# A nanobody on a DUF4160 domain, one variant at a time

The nanobody covers a mixed surface on the target, a DUF4160 domain-containing protein from Duganella. The target's first few residues form a small, mostly nonpolar loop that runs into a strand with greasy and basic side chains. Alongside lies a helix offering aromatic, nonpolar and acidic groups. Structures and outcomes here are all computed, by scoring a model's predicted interfaces, and no experiment has tested them.

Target sequence: MPAILRYKGYKFFFFSNEGLPREPVHVHVQGQGGLAKIWIEPEVTAAHSSGIPAKTMRELVRFVAEHRDYFIDMWKEYFDD

Starting nanobody: QVQLVESGGGLVQAGGSLRLSCAASGRTSSINQMGWFRQAPGKERDIVAAINWRGGIAYYADSVKGRFTISRDNAKNTVYLQMNSLKPEDTAVYYCNADREDPSTGEDYYSWGQGTQVTVSS

A model of the two together, with the target as the first chain:
Amino acid sequence: MPAILRYKGYKFFFFSNEGLPREPVHVHVQGQGGLAKIWIEPEVTAAHSSGIPAKTMRELVRFVAEHRDYFIDMWKEYFDD
Amino acid sequence: QVQLVESGGGLVQAGGSLRLSCAASGRTSSINQMGWFRQAPGKERDIVAAINWRGGIAYYADSVKGRFTISRDNAKNTVYLQMNSLKPEDTAVYYCNADREDPSTGEDYYSWGQGTQVTVSS
Repeated sequence: MPAILRYKGYKFFFFSNEGLPREPVHVHVQGQGGLAKIWIEPEVTAAHSSGIPAKTMRELVRFVAEHRDYFIDMWKEYFDD
Repeated sequence: QVQLVESGGGLVQAGGSLRLSCAASGRTSSINQMGWFRQAPGKERDIVAAINWRGGIAYYADSVKGRFTISRDNAKNTVYLQMNSLKPEDTAVYYCNADREDPSTGEDYYSWGQGTQVTVSS
């Protein structure tokens, strides 16, 4: 799974099969021994996390929210929406 | 497997401009994203901008949005950073980065250049 962004030691990426069937826009995050999923539609919220401190998870969710348009554009490019 | 060479750094007055270049060589066909990071002394290396190699979608850090423009030339395997309205706070070593995926394993690899110094005097 290629990175769509690297930020503060975290990799943001999509799984190739998540647009079939179509899911709401979201992004996966990997780093520091942890994993997370962050919904982007209808609003940016945490879906799951494992091995990521709660404070860091809040910061990652805020970062995704602040750059929501970038992640949506990358989703459309990746899945041909 | 990917080698990156940055150029274009230097000393410039506040309000000035510089254009950084980063030429990629080696296994460039598997590159999916390139970008620029910067590091001031005693600080962590922070993302500045990134560009998706196929689609050209760009990311900018808030501190540079509107002032810096990332672009690519796929034929030359080169990424550029046009840096306008430079401020002393932009002083750092700028590093080119490339992300690639091994097509046989799907594993990610990323490479760093050696860095180019940008110094903005007031």

Binder residues are numbered sequentially along the chain shown. In the starting model, the nanobody's third loop (CDR3) brings Asp99 and Asp108 to the target's basic Arg6, and Asp108 also reaches Lys11. The second loop (CDR2) lies over the helix, where Ile57 covers Tyr70, Asp73, Met74 and Glu77. Tyr59 nestles among Leu5, Phe63, His67 and Tyr70. The first loop (CDR1) meets the target's start through Asn32 and Gln33. The starting design is the first incumbent, and each variant is compared with the incumbent of its moment.

1. Can the interface absorb a polar residue on the helix and an aromatic one near the basic strand? The variant is I57N + D108F. In the incumbent, Ile57 in CDR2 rests against Tyr70, Asp73, Met74 and Glu77, while Asp108 in CDR3 forms salt bridges with Arg6 and Lys11.
Prediction: the pair is severely damaging, and the starting design remains the incumbent. The model gives no reliable placement for this variant, so its new contacts cannot be read. A likely reason is that Asn is a poor match for a partly greasy patch and Phe removes a negative charge that faced two basic residues.

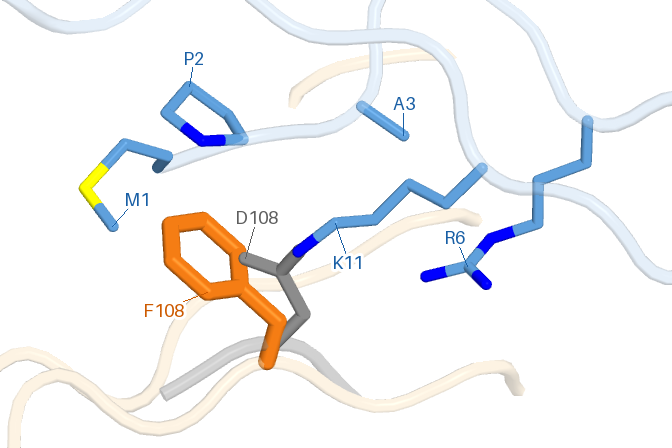
Close-up of D108F laid onto the earlier design's pose, with the old side chain gray, the new one orange and target residues Met1, Pro2, Ala3, Arg6 and Lys11 blue. Here and below, any dashes link polar atoms that lie close in one sampled model; the discussion ignores those that don't recur across predictions.

2. What does a histidine do beside the target's first residues? The variant is N32H + R100Q. Asn32 in CDR1 touches Pro2 and hydrogen-bonds to the backbone of Ala3. Arg100 in CDR3 has no lasting contact with the target.
Prediction: the modelled interface improves, and this variant becomes the incumbent. His32 keeps the hydrogen bond and now covers Ala3 as well as Pro2, while Gln100 still makes no lasting contact. Asp108 loses its salt bridge with Arg6. The larger, aromatic His probably covers the small nonpolar loop better than Asn, though the two substitutions were not separated.

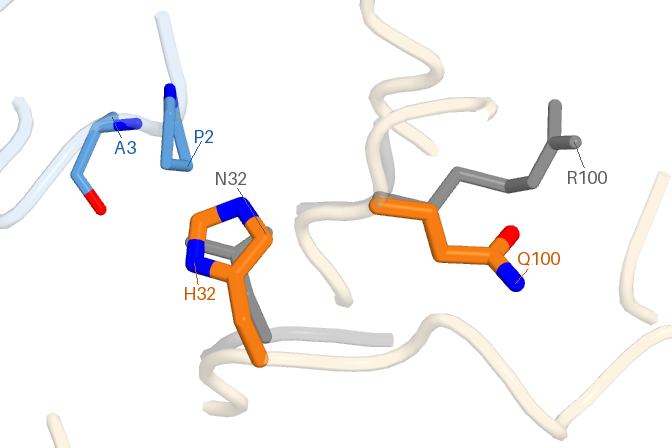
Close-up of N32H and R100Q, with target residues Pro2 and Ala3.

3. Should the binder meet the strand with polar or nonpolar groups, and Arg6 with a ring or a charge? The variant is Q33L + Y110E. Gln33 in CDR1 hydrogen-bonds to the backbone of Ile4 and to Tyr70. Tyr110 in CDR3 lies against Arg6.
Prediction: this is a better predicted binder and the new incumbent. Leu33 gives up both hydrogen bonds but rests on Ala3 and Ile4. Glu110 stays against Arg6 and adds a salt bridge, and Asp108 now touches Pro2. The gain plausibly reflects a nonpolar side chain meeting nonpolar neighbors and a negative charge meeting a positive one, with the share of each unknown.

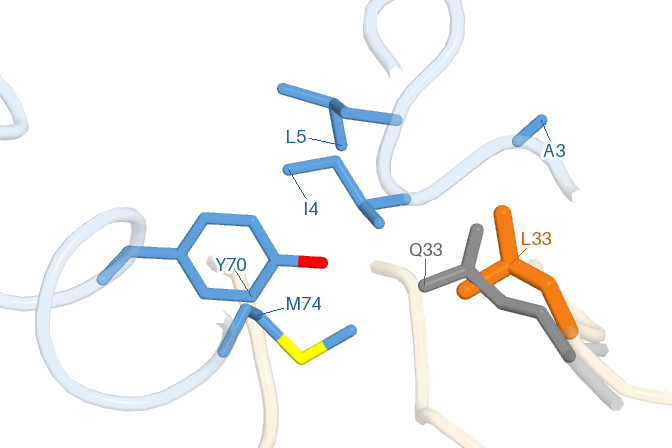
Close-up of Q33L, with target residues Ala3, Ile4, Leu5, Tyr70 and Met74.

4. Do small changes of size matter at two existing contacts? The variant is N52S + D99E. Asn52 in CDR2 sits on Met74. Asp99 in CDR3 touches Arg6 and forms a salt bridge with it.
Prediction: the pair is advantageous and is carried forward. Ser52 keeps Met74 and gains a hydrogen bond to Glu77, and the backbone of the binder's Gly55 gains one too. Glu99 holds its salt bridge and also touches Ala3, while Arg54 loses a salt bridge with Glu77. The small, polar Ser probably suits the spot beside Glu77, but the pairing leaves the credit shared.

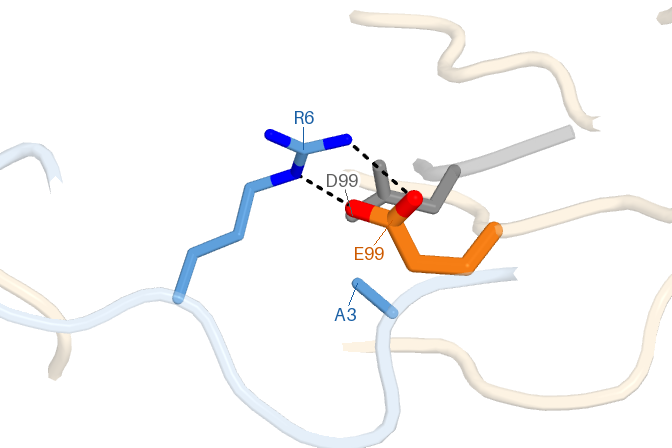
Close-up of D99E, with target residues Ala3 and Arg6.

5. Is arginine essential at the far end of the helix? The variant is R54K + A58T. Arg54 in CDR2 hydrogen-bonds to the backbone of Glu77, lies against Glu77 and Asp81, and forms a salt bridge with Asp81. Ala58, also in CDR2, only grazes Tyr70.
Prediction: the change is tolerated, with no clear gain or loss, and the incumbent stays. Lys54 keeps only its contact with Glu77, and Thr58 still just grazes Tyr70. Lys may be accepted because it retains a positive charge near acidic residues.

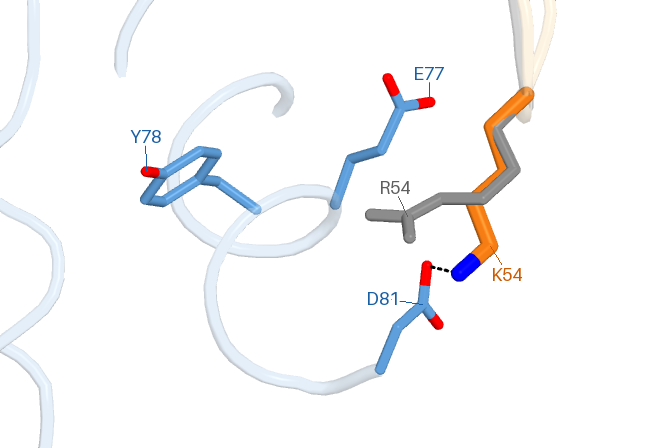
Close-up of R54K, with target residues Glu77, Tyr78 and Asp81.

6. What if positions 33 and 110 return to their starting residues? The variant is L33Q + E110Y. In the incumbent, Leu33 covers Ile4, and Glu110 touches Arg6 and forms a salt bridge with it.
Prediction: the modelled interface deteriorates, so the incumbent is kept. Gln33 recovers hydrogen bonds to the backbone of Ile4 and to Tyr70 while still touching Ile4. Tyr110 lies against Arg6 without the salt bridge. Losing the charge opposite Arg6 is a likely contributor. The result mirrors the earlier gain from the opposite pair, but again does not separate the two positions.

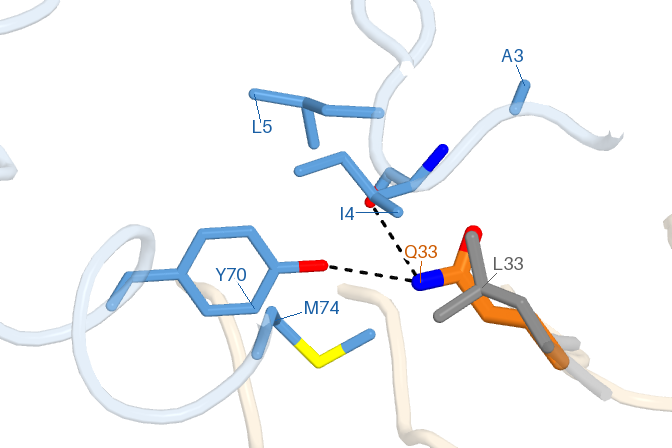
Close-up of L33Q, with target residues Ala3, Ile4, Leu5, Tyr70 and Met74.

7. Would more aromatic surface help at the edges? The variant is A58Y + E101F. Ala58 grazes Tyr70, and Glu101 in CDR3 rests on Pro2.
Prediction: the pair is strongly damaging and is not carried forward. Yet Tyr58 still only grazes Tyr70, and Phe101 still rests on Pro2. The listed contacts therefore do not explain so large a drop, although Phe does remove the negative charge at 101.

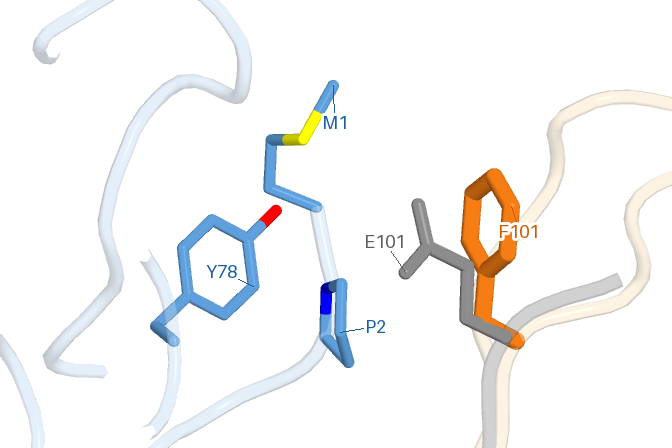
Close-up of E101F, with target residues Met1, Pro2 and Tyr78.

8. Does lysine at 54 behave the same way with a different partner? The variant is R54K + E107F. Arg54 again holds Glu77 and Asp81 as before, while Glu107 in CDR3 has no lasting contact with the target.
Prediction: the variant is on a par with the incumbent, which stays in place. Lys54 once more keeps only Glu77, and Phe107 finds no lasting contact. Retained positive charge is again a reasonable explanation for the tolerance at 54.

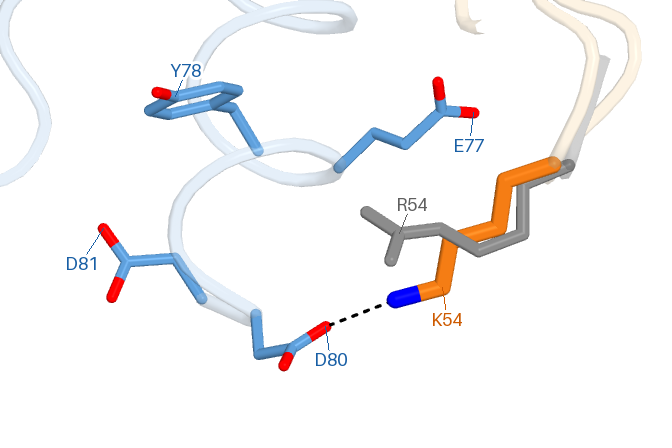
Close-up of R54K, with target residues Glu77, Tyr78, Asp80 and Asp81.

9. Can the acidic residue at 101 be shortened? The variant is E101D + P103D. Glu101 rests on Pro2, and Pro103, farther along CDR3, has no lasting target contact.
Prediction: the pair is neutral, and the incumbent is unchanged. Asp101 still rests on Pro2, and Asp103 makes no lasting contact. Asp keeps the negative charge of Glu, which may be why the shorter side chain is accepted.

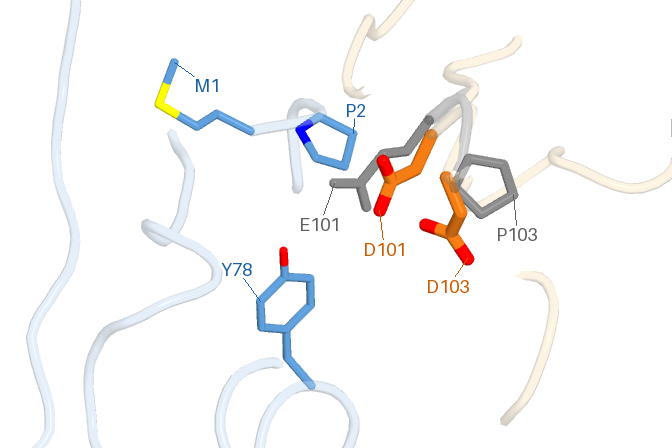
Close-up of E101D and P103D, with target residues Met1, Pro2 and Tyr78.

10. Is there room for a large ring over Met74? The variant is S52Y + E99D. Ser52 touches Met74 and hydrogen-bonds to Glu77. Glu99 touches Ala3 and Arg6 and forms a salt bridge with Arg6.
Prediction: this is a poorer predicted binder, and the incumbent holds. Tyr52 covers Met74 and Glu77 but loses the hydrogen bond, and Gly55's backbone hydrogen bond to Glu77 goes too. Asp99 keeps all of Glu99's contacts. Leu33 gains Ala3, while Glu101 loses Pro2. The bulk of Tyr probably disturbs the polar contacts around Glu77.

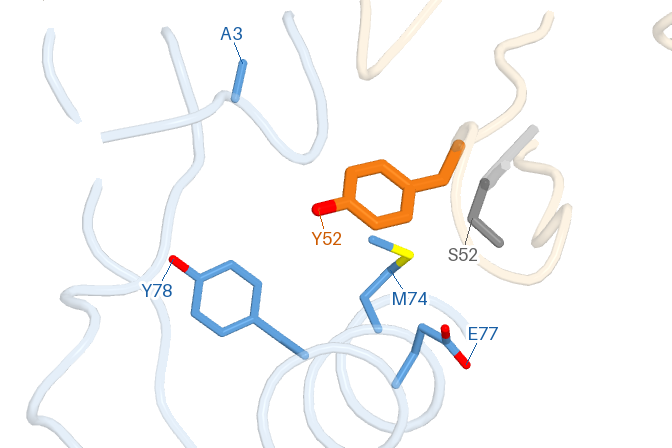
Close-up of S52Y, with target residues Ala3, Met74, Glu77 and Tyr78.

11. Can a larger nonpolar group at 33 make up for an empty position at 101? The variant is L33F + E101G. Leu33 covers Ile4, and Glu101 rests on Pro2.
Prediction: the pair is highly damaging, leaving the incumbent as it was. Phe33 touches Leu5 as well as Ile4, but Gly101 hardly meets Pro2. Gly has neither the charge nor the side chain of Glu, a plausible source of the loss, though Phe33 cannot be cleared.

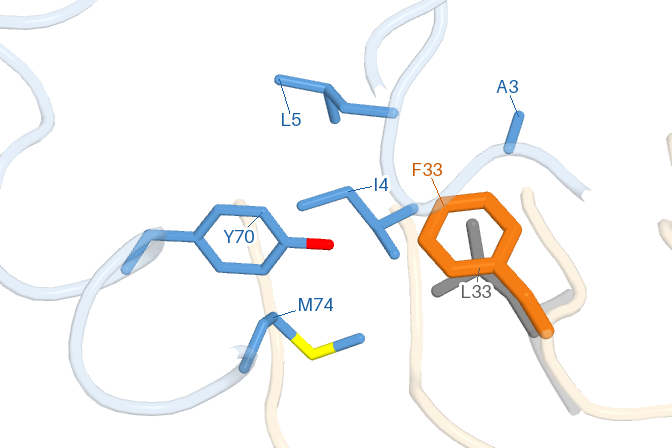
Close-up of L33F, with target residues Ala3, Ile4, Leu5, Tyr70 and Met74.

12. Can a polar side chain replace the ring at 59? The variant is Y59N + E101P. Tyr59 in CDR2 lies among Leu5, Phe63, His67 and Tyr70, and Glu101 rests on Pro2.
Prediction: the modelled interface deteriorates sharply, and the incumbent stands. Asn59 hydrogen-bonds to His67 and touches Tyr70, but loses Leu5 and Phe63. Pro101 has no lasting contact. Asp108 shifts, gaining a hydrogen bond to the backbone of Ala3 and contact with Lys11 while losing Met1. The small, polar Asn likely fills the nonpolar pocket poorly.

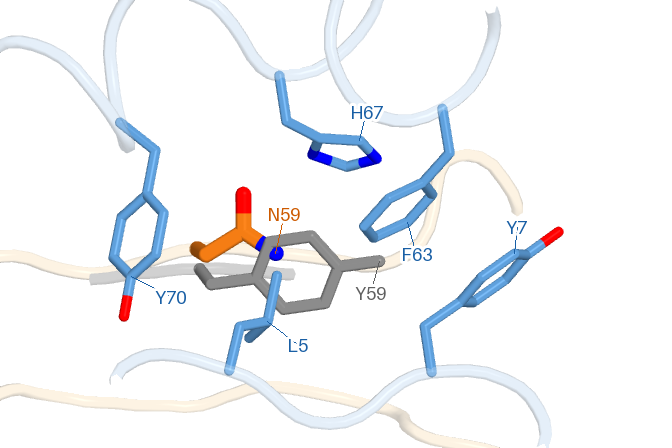
Close-up of Y59N, with target residues Leu5, Tyr7, Phe63, His67 and Tyr70.

13. Will a flexible nonpolar chain do at 59, and an uncharged one at 108? The variant is Y59M + D108L. Tyr59 touches Leu5, Phe63, His67 and Tyr70. Asp108 rests on Met1 and Pro2 and forms a salt bridge with Lys11.
Prediction: the pair is damaging, and nothing is carried forward. Met59 reaches all four of Tyr59's neighbors, and Leu108 still covers Met1 and Pro2, but the salt bridge is gone. Loss of the negative charge near Lys11 is the likeliest visible cause.

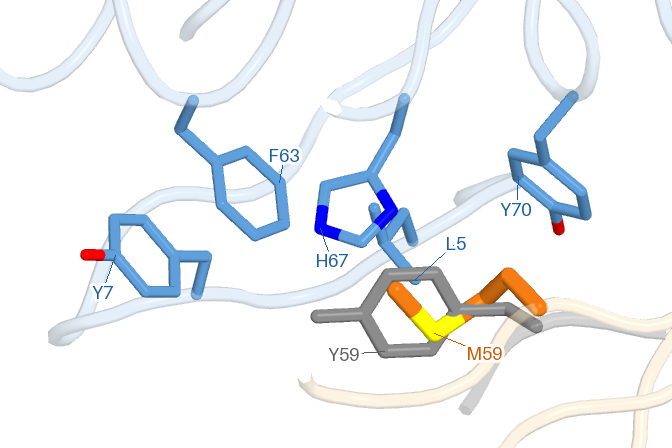
Close-up of Y59M, with target residues Leu5, Tyr7, Phe63, His67 and Tyr70.

14. How much do the hydroxyl at 52 and the ring at 59 contribute? The variant is S52A + Y59I. Ser52 touches Met74 and hydrogen-bonds to Glu77, while Tyr59 holds its four neighbors.
Prediction: the variant is a poorer predicted binder than the incumbent, which remains. Ala52 keeps Met74 but not the hydrogen bond. Ile59 loses Leu5, as does the binder's framework residue Ile47. A lost polar contact and a smaller, nonaromatic side chain both plausibly count.

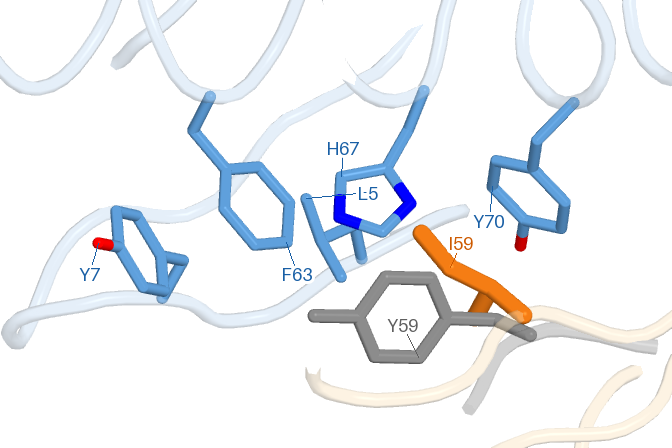
Close-up of Y59I, with target residues Leu5, Tyr7, Phe63, His67 and Tyr70.

15. Can CDR2 trade polar contacts for greasy ones? The variant is S52M + R54H. Ser52 touches Met74 and hydrogen-bonds to Glu77. Arg54 engages Glu77 and Asp81, including a salt bridge with Asp81.
Prediction: the pair is severely damaging, and the incumbent is retained. Met52 covers Met74 and Glu77 without the hydrogen bond, His54 only skims Glu77, and Gly55's backbone hydrogen bond disappears. His is usually mostly uncharged near neutral pH, so it probably answers the acidic residues less well than Arg or Lys.

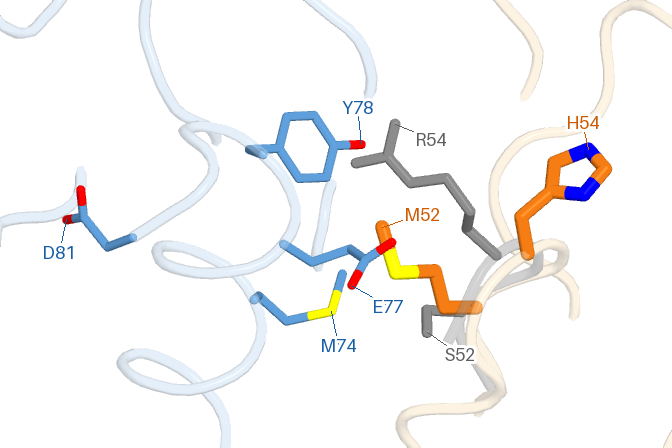
Close-up of S52M and R54H, with target residues Met74, Glu77, Tyr78 and Asp81.

16. Is a compact nonpolar residue enough at 59? The variant is G56N + Y59V. Gly56 in CDR2 skims Glu77, and Tyr59 touches Leu5, Phe63, His67 and Tyr70.
Prediction: the substitutions are damaging together, and the incumbent is unchanged. Val59 keeps only His67 and Tyr70, and Asn56 has no lasting contact. Ser52 and Gly55 both lose their hydrogen bonds to Glu77. Val is probably too small to fill the space left by Tyr.

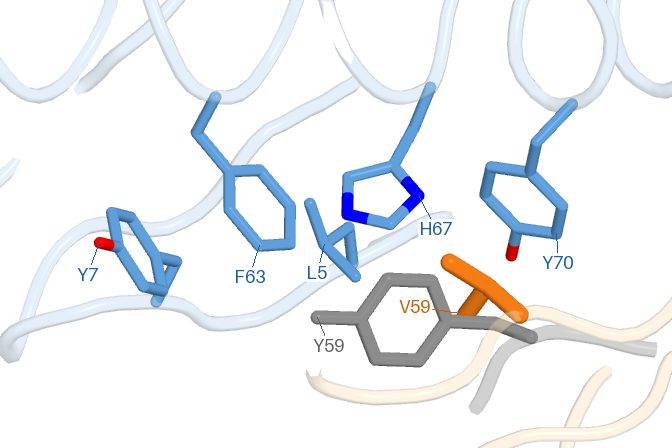
Close-up of Y59V, with target residues Leu5, Tyr7, Phe63, His67 and Tyr70.

The overall best is the variant from the fourth trial, which carries N32H, Q33L, N52S, D99E, R100Q and Y110E. It is predicted to be a far better binder than the starting design.

Final nanobody: QVQLVESGGGLVQAGGSLRLSCAASGRTSSIHLMGWFRQAPGKERDIVAAISWRGGIAYYADSVKGRFTISRDNAKNTVYLQMNSLKPEDTAVYYCNAEQEDPSTGEDYESWGQGTQVTVSS

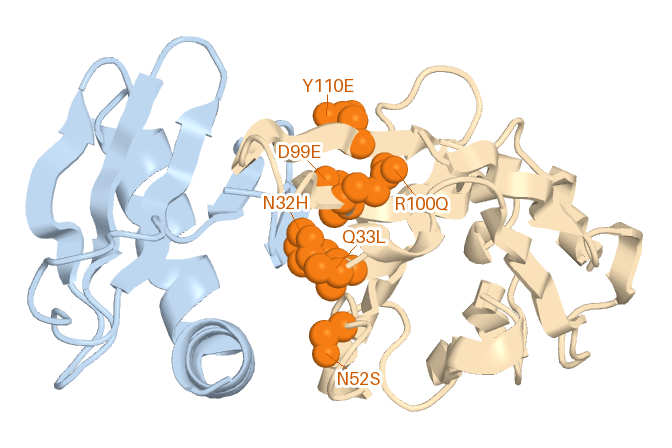
The whole final complex, with the target pale blue, the binder pale orange and the side chains that differ from the start shown as orange spheres.

What does this target want from a binder? Around Arg6 and Lys11, the predictions favor negative charge. Glu110 and Asp108 fit that pattern, and both uncharged replacements at 108 came in losing pairs. Position 99 also faces Arg6, but the choice between Asp and Glu is unsettled. At 101, Asp was tolerated, while Phe, Gly and Pro all appeared in heavy losses, so an acidic residue looks safest even though its contacts only partly show why.

Against the nonpolar start of the target, the predictions favor His32 and Leu33, each supported only as part of a pair. In the pocket formed by Leu5, Phe63, His67 and Tyr70, they favor keeping Tyr59: Asn, Met, Ile and Val all accompanied losses, though never alone.

Along the helix, a small side chain that can hydrogen-bond to Glu77 looks best at 52, where Tyr, Ala and Met all fared worse in company. Position 54 favors a positive charge near Glu77 and Asp81, and Lys is tolerated in place of Arg. Ile57 is worth keeping for its broad contact, although its only test was paired. Things to avoid are uncharged groups opposite the basic strand, bulk at 52 and a shrunken side chain at 59.